# Side-chain replacements in a minibinder against RPABC2

A tyrosine on a strand of the target lay between the first strand and the second helix of a 93-residue minibinder, touching both. The target was a probable RPABC2, a subunit shared by eukaryotic RNA polymerases I, II and III.

Target sequence: MSSDNEAGNDSYSMSEDSNNEDLVIDYYDDLGVDNYIEEKEIKGDDRTTTRFMTKYEKARVLGTRALQISMNAPVFVPLNGMTDALEIAMAELKAGKIPFIIRRRLPNGSYEDWKVSELIVE

Starting binder: RRVRVEILLRIPDRFDDADEVAAYIRELMEEVREEEVPPSMRLGVEPDPSRGPGRLALFAEQLVPDDEADEFVARNGQLLRRLVARVRERLRQ

Modelled complex:
């Protein structure tokens, strides 16, 4: 029995068996996507792109998360009277609670996955 | 622009038995098959070899206009989470 599934984040979460179920968001060129191309993930400390969230990534993450919230997705921060979905998404971003992974594709065909929570947001 | 959203699934460590692993994968594939989606959208489960054995990606992918990409990710991200939740609930019963 997986008692850890109930530890503090279970009811609206992806249960413990699924706490690593962040959404990977991949905006890629439609050229070659149906081609047989093997892509290699660059993991962990081998990653070379910035630890900072770019302005583009921030806009996409906040926009996408706000849309999810407006569609009644579970919210991971106290609302404190907030009703505006973008405001709520911004609070989630500041708290490091947005459950997304950004896929950064590199020129050589490899990619890096970065949890939104591990990126530095300015 | 082709847009893809996916959940990277780890086969739960408690599934040491090949039959339990197969049941988990079969339930995911059944949920994908039963989900009614637009004909232009691909909804599927595939191995994720870049993350090692026992890793799966549950994904939705579609060619959409750029100004619809965020809505696609938001809507179908929630769809993927619902599918996983249904499979897990069914297997816990």
């Amino acid at each position: 029995m997986s008692s850890d599934n109930e530890a503090g984040n279970d009811s609206y979460s992806m249960s413990e068996d699924s706490n690593n179920e962040d959404l990977v968001i991949d905006y890629y060129d439609d050229l070659g996507v149906d081609n047989y191309i093997e892509e290699k993930e660059i993991k962990g400390d081998d990653r070379t792109t910035t630890r900072f969230m770019t302005k583009y990534e921030k806009a996409r993450v906040l926009g996408t998360r706000a849309l999810q919230i407006s569609m009644n997705a579970p919210v991971f921060v106290p609302l404190n009277g907030m009703t505006d979905a973008l405001e709520i998404a911004m609070a989630e971003l500041k708290a490091g609670k947005i459950p997304f992974i950004i896929r950064r594709r590199l020129p050589n065909g490899s990619y890096e996955d970065w949890k939104v929570s591990e990126l530095i947001v300015e | 622009r082709r847009v893809r959203v996916e959940i990277l699934l780890r086969i739960p460590d408690r599934f040491d038995d090949a039959d339990e692993v197969a049941a988990y994968i079969r339930e995911l594939m059944e949920e994908v098959r039963e989900e009614e989606v637009p004909p232009s959208m691909r909804l599927g489960v595939e191995p994720d070899p870049s993350r090692g054995p026992g890793r799966l990606a549950l994904f939705a992918e579609q060619l959409v206009p750029d100004d619809e990409a965020d809505e696609f990710v938001a809507r179908n991200g929630q769809l993927l989470r619902r599918l996983v939740a249904r499979v897990r609930e069914r297997l816990r019963q």

All structures and effects on binding came from computational prediction, and none was measured. Each variant was built on the incumbent, the best design up to that point, and compared with it.

## The paired strands and the neighbouring helix

The predicted consequence of p.Arg1Met with p.Ile7Val was greatly strengthened binding. Binder Met1 rested against target Tyr27 as the arginine had, while Val7 only grazed target Glu21, Asp22 and Leu23, loosening the isoleucine's contact. The backbone of binder Asp66 gained a hydrogen bond to target Arg60, but binder Glu61 and Asp70 lost theirs to target Tyr28 and Tyr27, respectively. These contacts did not readily explain the gain. Both replacements were carried forward.

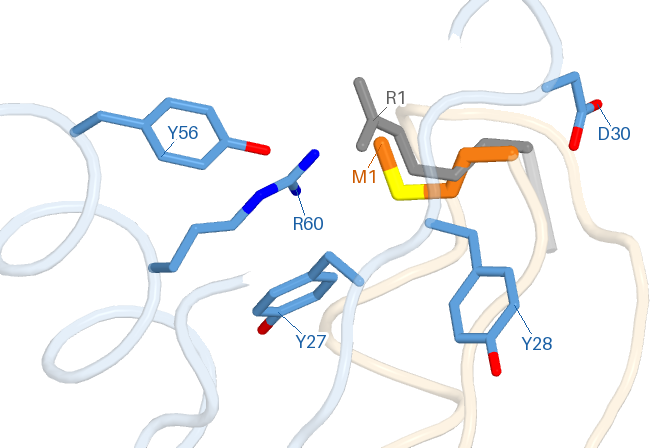
Replacement p.Arg1Met near target Tyr27, Tyr28 and Arg60, with the old side chain gray, the new one orange and target residues blue. Here and below, any dashes link polar atoms that lie close in one sampled model; some don't hold up in repeat predictions, and the text doesn't count them.

With p.Val3Thr and p.Ala74Leu, the binder was predicted to bind far less avidly. Binder Thr3 still met target Tyr27, and Leu74 still met target Leu67 and Gln68. Binder Asp70 regained its hydrogen bond to target Tyr27, while Asp66 lost a salt bridge with target Arg60. A polar hydroxyl beside the aromatic ring, or extra bulk against the target helix, may have been costly. The incumbent stayed.

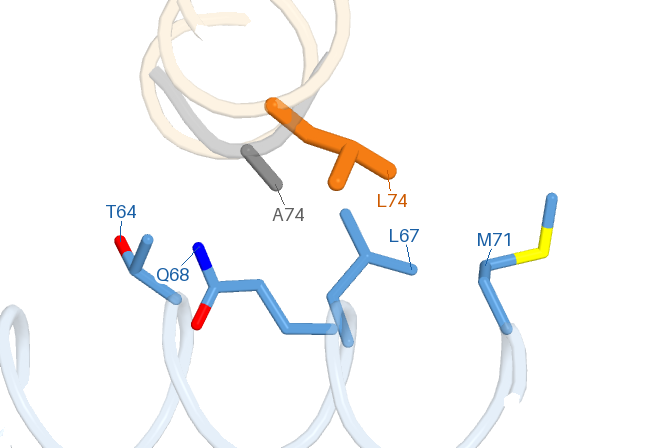
Replacement p.Ala74Leu beside target Thr64, Leu67, Gln68 and Met71.

The variant combining p.Arg2Tyr, p.Arg4Asn, p.Glu6Val and p.Val7Gly, modelled with the target, was seemingly a far weaker binder and was dropped. It could not be placed reliably. In the incumbent, binder Arg2, Arg4 and Glu6 paired through their backbones with target Tyr28, Asp26 and Val24, and Glu6 formed a salt bridge with target Arg103. Such pairing needs a well-formed strand, which asparagine and flexible glycine may have undermined.

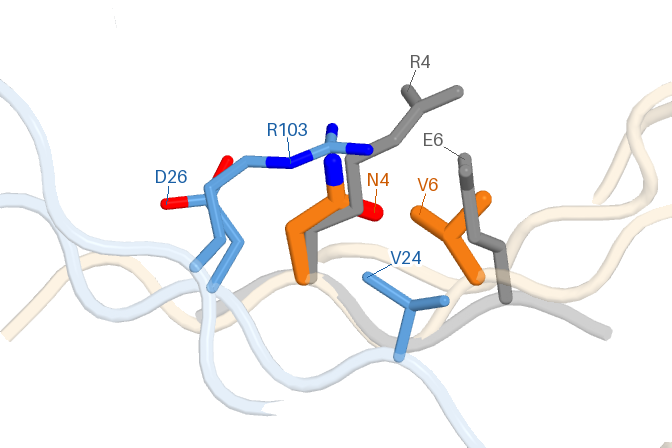
Replacements p.Glu6Val and p.Arg4Asn, overlaid on the incumbent's pose near target Val24, Asp26 and Arg103.

## The helix face and flanking loops

The computed consequence of p.Arg2Gln, p.Ala74Glu, p.Gln78Leu and p.Arg81Ala was greatly weakened binding, and the incumbent stood. No dependable complex emerged. Binder Gln78 had hydrogen-bonded to the backbone of target Gln68, and Arg81 to that of target Glu21 and Pro99. Leucine and alanine side chains cannot make such bonds, although the changes at positions 2 and 74 could also have contributed.

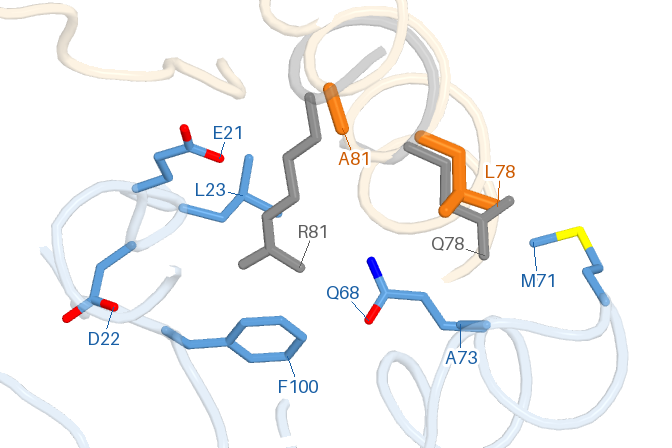
Replacements p.Arg81Ala and p.Gln78Leu, overlaid on the incumbent's pose near target Glu21, Leu23, Gln68 and Phe100.

With p.Arg51Ala and p.Ala74Glu, the binder was expected to bind less avidly, so neither was kept. Binder loop residue 51 gave up salt bridges with target Glu41 and Asp113. Glu74 reached target Met71 as well as Leu67 and Gln68, placing a charge on a largely nonpolar patch, which may have been unfavourable. Binder Arg2 gained a salt bridge with target Asp30, while Asp66 lost its own with target Arg60.

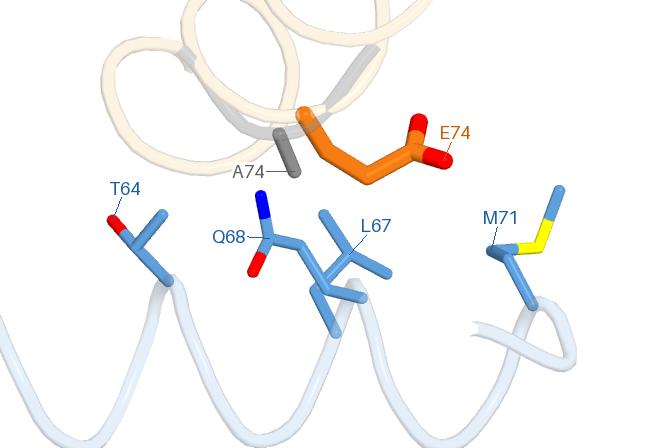
Replacement p.Ala74Glu beside target Leu67, Gln68 and Met71.

The variant carrying p.Met1Arg, p.Asp66Gln, p.Arg75Trp and p.Gln78Tyr appeared a far weaker binder in the model and was discarded. Its position on the target was uncertain. It restored the original arginine beside target Tyr27, removed the binder charge that had paired with target Arg60, and put large rings where the binder helix had approached target Gln68 and Met71. Their effects could not be separated.

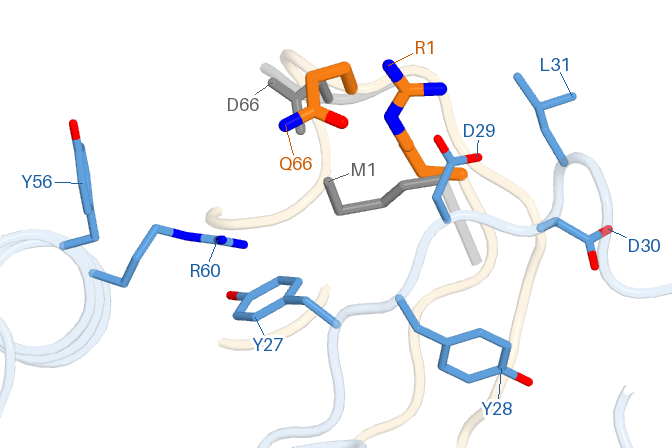
Replacements p.Met1Arg and p.Asp66Gln near target Tyr27, Asp30 and Arg60.

## Around target Tyr27 and Tyr28

For p.Arg2Leu, p.Arg4His, p.Val7Thr and p.Ala74Ile, the predicted consequence was much weaker binding, leaving the incumbent in place. No trustworthy arrangement was found. The binder lost arginines from the strand paired with target Asp26 and Tyr28, perhaps reducing attraction to this acidic stretch. Branched Ile74 may also have crowded target Leu67 and Gln68.

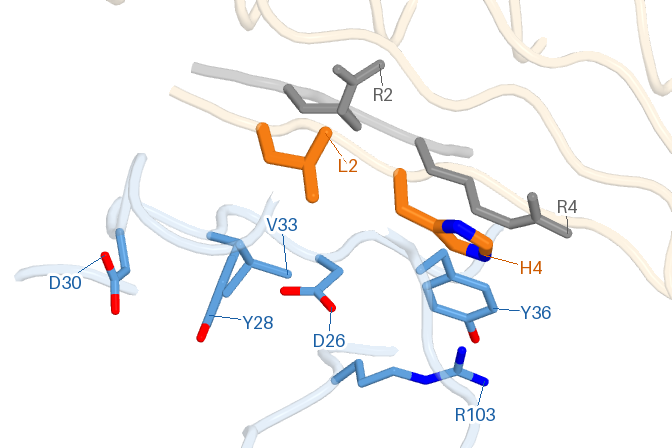
Replacements p.Arg2Leu and p.Arg4His near target Asp26, Tyr28 and Asp30.

With p.Leu8Val and p.Ala69Leu, the binder was predicted to bind more avidly, and this variant became the incumbent. Binder Leu8 had merely brushed target Asn20, and Val8 made no lasting contact. Leu69 offered target Tyr27 more nonpolar surface than alanine had, a plausible but unisolated source of the gain. Binder Val7 settled against target Leu23 and Glu61 recovered its hydrogen bond to target Tyr28, although Asp66 lost its bonds to target Arg60.

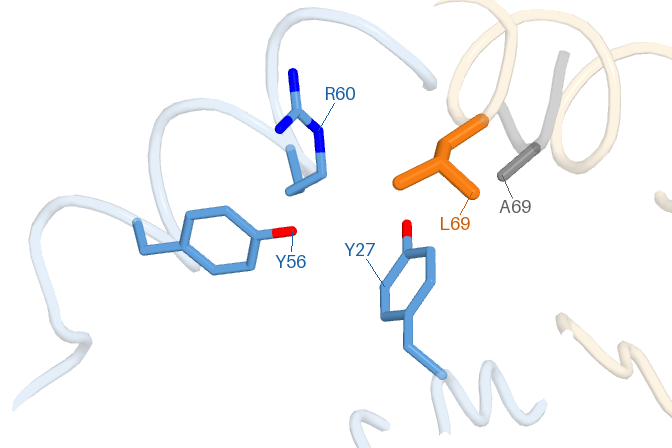
Replacement p.Ala69Leu beside target Tyr27, Tyr56 and Arg60.

The modelled variant with p.Val3Trp, p.Val8Ser, p.Asp70Leu and p.Ala74Trp was seemingly a much weaker binder and was rejected. It had no reliable docking position. Leucine could not reproduce binder Asp70's salt bridge with target Arg60 or its hydrogen bond to target Thr64. The tryptophans may also have been too large for the spaces beside target Tyr27 and Leu67.

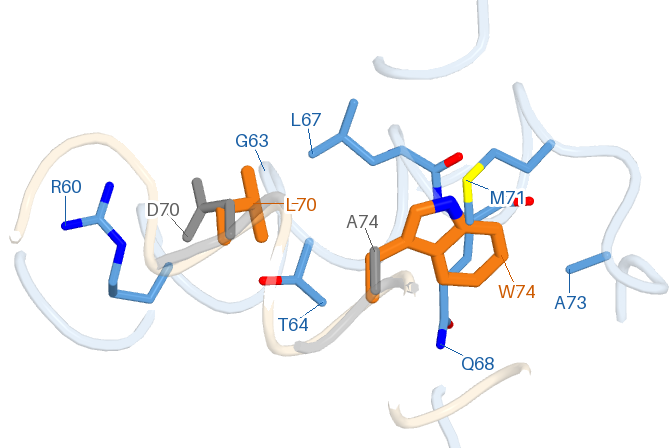
Replacements p.Asp70Leu and p.Ala74Trp, overlaid on the incumbent's pose near target Arg60, Thr64 and Leu67.

The expected consequence of p.Arg2Val with p.Arg81Pro was greatly weakened binding, and neither was retained. The complex was not predicted with confidence. Binder Arg2 had lain against target Tyr28 and formed a salt bridge with target Asp30, which valine could not do. Proline removed the side chain that bonded to the backbone of target Glu21 and, lacking an amide hydrogen, probably disturbed the binder helix.

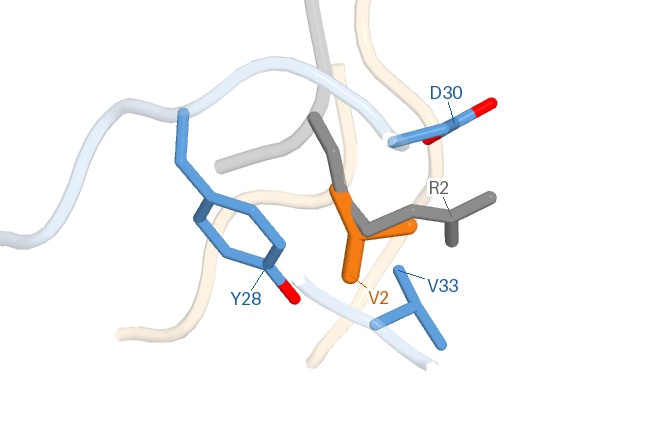
Replacement p.Arg2Val, overlaid on the incumbent's pose near target Tyr28, Asp30 and Val33.

## Charged residues at the rim

With p.Arg51Lys and p.Arg55Asn, the binder was predicted to bind much as before, and the incumbent was kept. Binder Lys51 lost the arginine's salt bridges with target Glu41 and Asp113, but also its proximity to the like charge of target Arg103. Position 55 had no persistent contact in either form. Those salt bridges apparently offered little net benefit.

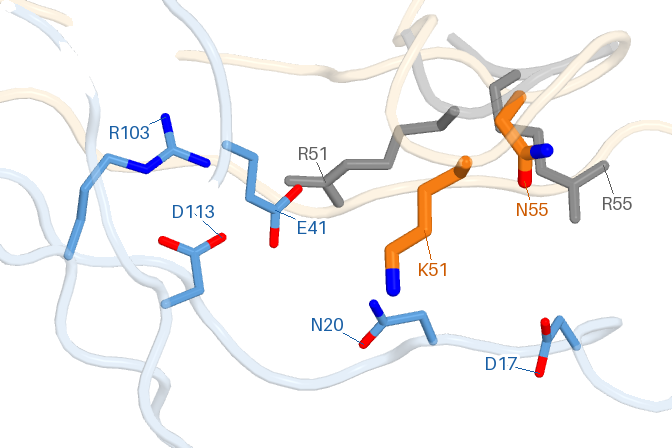
Replacements p.Arg51Lys and p.Arg55Asn, shown with target Glu41, Arg103 and Asp113.

The p.Leu80Phe and p.Arg88Ala variant appeared a far weaker binder when modelled and was set aside. Its placement was unresolved. Binder Arg88 had hydrogen-bonded to target Asn19 and formed a salt bridge with target Glu21, both impossible for alanine. Leu80 had only skimmed target Leu23, so phenylalanine may instead have upset the binder's own packing.

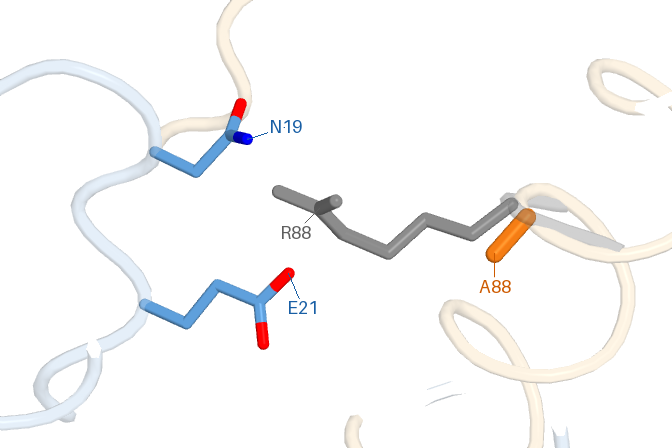
Replacement p.Arg88Ala, overlaid on the incumbent's pose near target Asn19 and Glu21.

## Along the second binder helix

The predicted consequence of p.Asp70Asn, p.Gln78Met, p.Arg81Trp and p.Arg92Ala was strengthened binding, and all four were carried forward. Binder Asn70 traded the salt bridge with target Arg60 for a hydrogen bond and kept the bond to target Thr64. Met78 extended its contact from target Gln68 to Met71 and Ala73. Trp81 retained a hydrogen bond to the backbone of target Glu21 while nestling against target Leu23, Gln68, Pro99 and Phe100. Binder Leu69 now also touched target Arg60, and position 92 stayed clear of the target. Broader nonpolar burial with hydrogen bonding preserved was a likely explanation, though no replacement was tested alone.

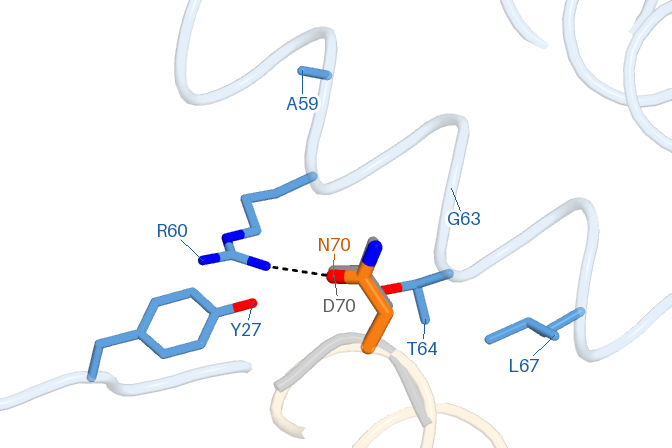
Replacement p.Asp70Asn beside target Arg60, Gly63 and Thr64.

With p.Glu71Asp and p.Leu80His, the binder was expected to bind far less avidly, and the incumbent remained. Binder residue 71 grazed target Leu67 before and after, while His80 lost only a marginal contact with target Leu23. Such small differences did not explain the loss. Aspartate favours helices less than glutamate and histidine is more polar than leucine, so the binder's fold may have suffered.

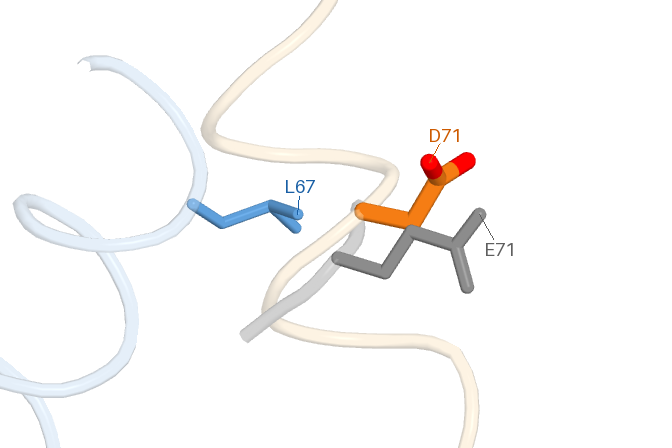
Replacement p.Glu71Asp beside target Leu67.

## Strand side chains and their surroundings

The p.Val5Gly and p.Val7Ala variant, modelled in complex, was seemingly a far weaker binder and was not adopted. Both binder valines had pressed against target Leu23, whereas Gly5 scarcely reached it and Ala7 only brushed target Glu21 and Asp22. Added contacts, including a salt bridge from binder Glu6 to target Arg103, did not compensate. Losing the valines probably cost both nonpolar packing and strand stability.

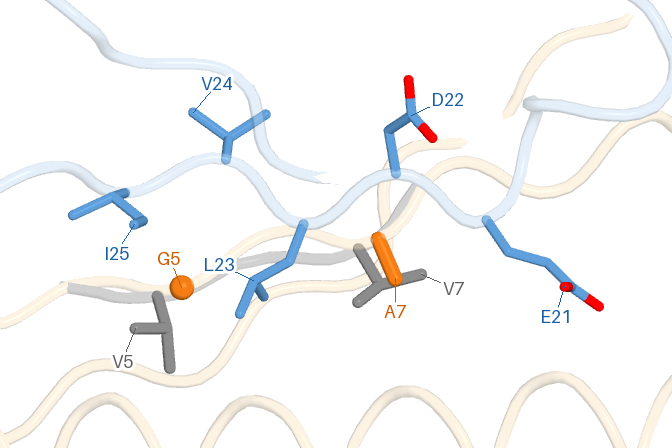
Replacements p.Val7Ala and p.Val5Gly near target Glu21, Asp22, Leu23 and Val24.

The computed consequence of p.Glu6Ser with p.Arg51Ala was essentially preserved binding, and the incumbent was unchanged. Binder Ser6 stopped packing against target Val24 but kept the backbone hydrogen bond to it. Ala51 lost both the salt bridge with target Asp113 and the proximity to target Arg103. This tolerance suggested that p.Ala74Glu had been the costlier half of the earlier pairing with p.Arg51Ala, although the background had since changed.

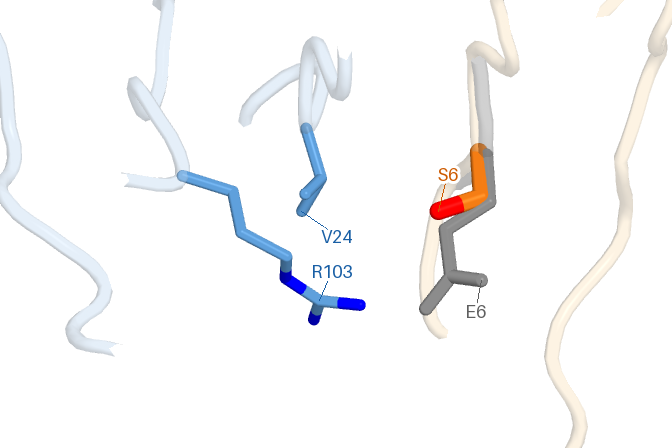
Replacement p.Glu6Ser beside target Val24 and Arg103.

With p.Asp66Phe and p.Arg88His, the binder was predicted to bind about as avidly as before, and neither was taken up. Binder residue 66 only skimmed target Arg60 in either form. His88 lost the arginine's contacts with target Ser18 and replaced its salt bridge to target Glu21 with a hydrogen bond. A polar partner for that glutamate apparently sufficed.

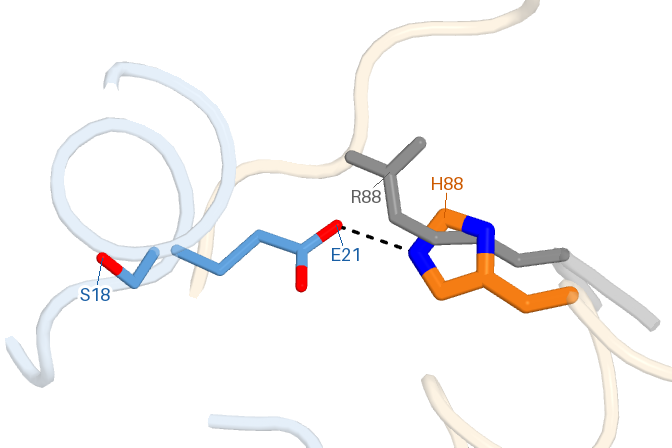
Replacement p.Arg88His beside target Ser18 and Glu21.

The variant bearing p.Arg4Asn and p.Ala74Gln appeared a much weaker binder in the model, and the incumbent held. No convincing pose was obtained. Binder Arg4 had paired with target Asp26 through the backbone, and asparagine is less suited to a strand. Ala74 had sat against target Leu67, its backbone hydrogen-bonded to target Gln68, a close approach that glutamine may have obstructed.

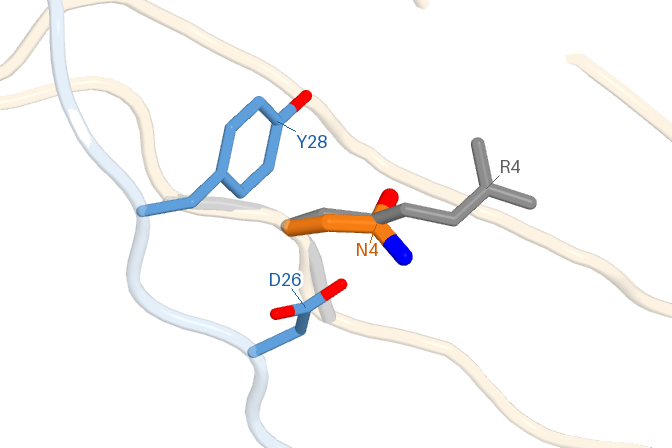
Replacement p.Arg4Asn, overlaid on the incumbent's pose near target Asp26 and Tyr28.

## What the predictions favoured

The best design combined p.Arg1Met, p.Ile7Val, p.Leu8Val, p.Ala69Leu, p.Asp70Asn, p.Gln78Met, p.Arg81Trp and p.Arg92Ala. Its interface was modelled confidently, and its predicted binding far exceeded that of the starting binder.

Final binder: MRVRVEVVLRIPDRFDDADEVAAYIRELMEEVREEEVPPSMRLGVEPDPSRGPGRLALFAEQLVPDDELNEFVARNGMLLWRLVARVRERLAQ

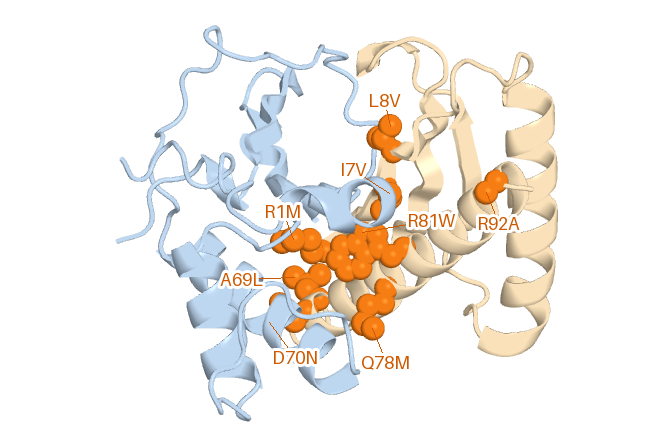
The final complex, with the target pale blue, the binder pale orange and side chains differing from the start as orange spheres.

The predictions favoured a binder strand pairing through positions 2, 4 and 6 with target Tyr28, Asp26 and Val24, with arginine retained at 2 and 4. Nonpolar side chains suited target Tyr27 (binder Met1, Val3, Leu69 and Val73) and target Leu23 (binder Val5 and Val7).

On the binder helix, they favoured a hydrogen-bonding residue at 70 for target Arg60 and Thr64, methionine at 78 near target Met71, tryptophan at 81 against target Leu23, Pro99 and Phe100, and a polar partner at 88 for target Glu21. The side chains at binder positions 6, 51, 55 and 66 tolerated change.

The predictions disfavoured glycine in the strand, proline in the helix, replacing binder Leu80, and anything larger than alanine at binder position 74, facing target Leu67. Every enlargement tried there accompanied weaker predicted binding, though always alongside other replacements.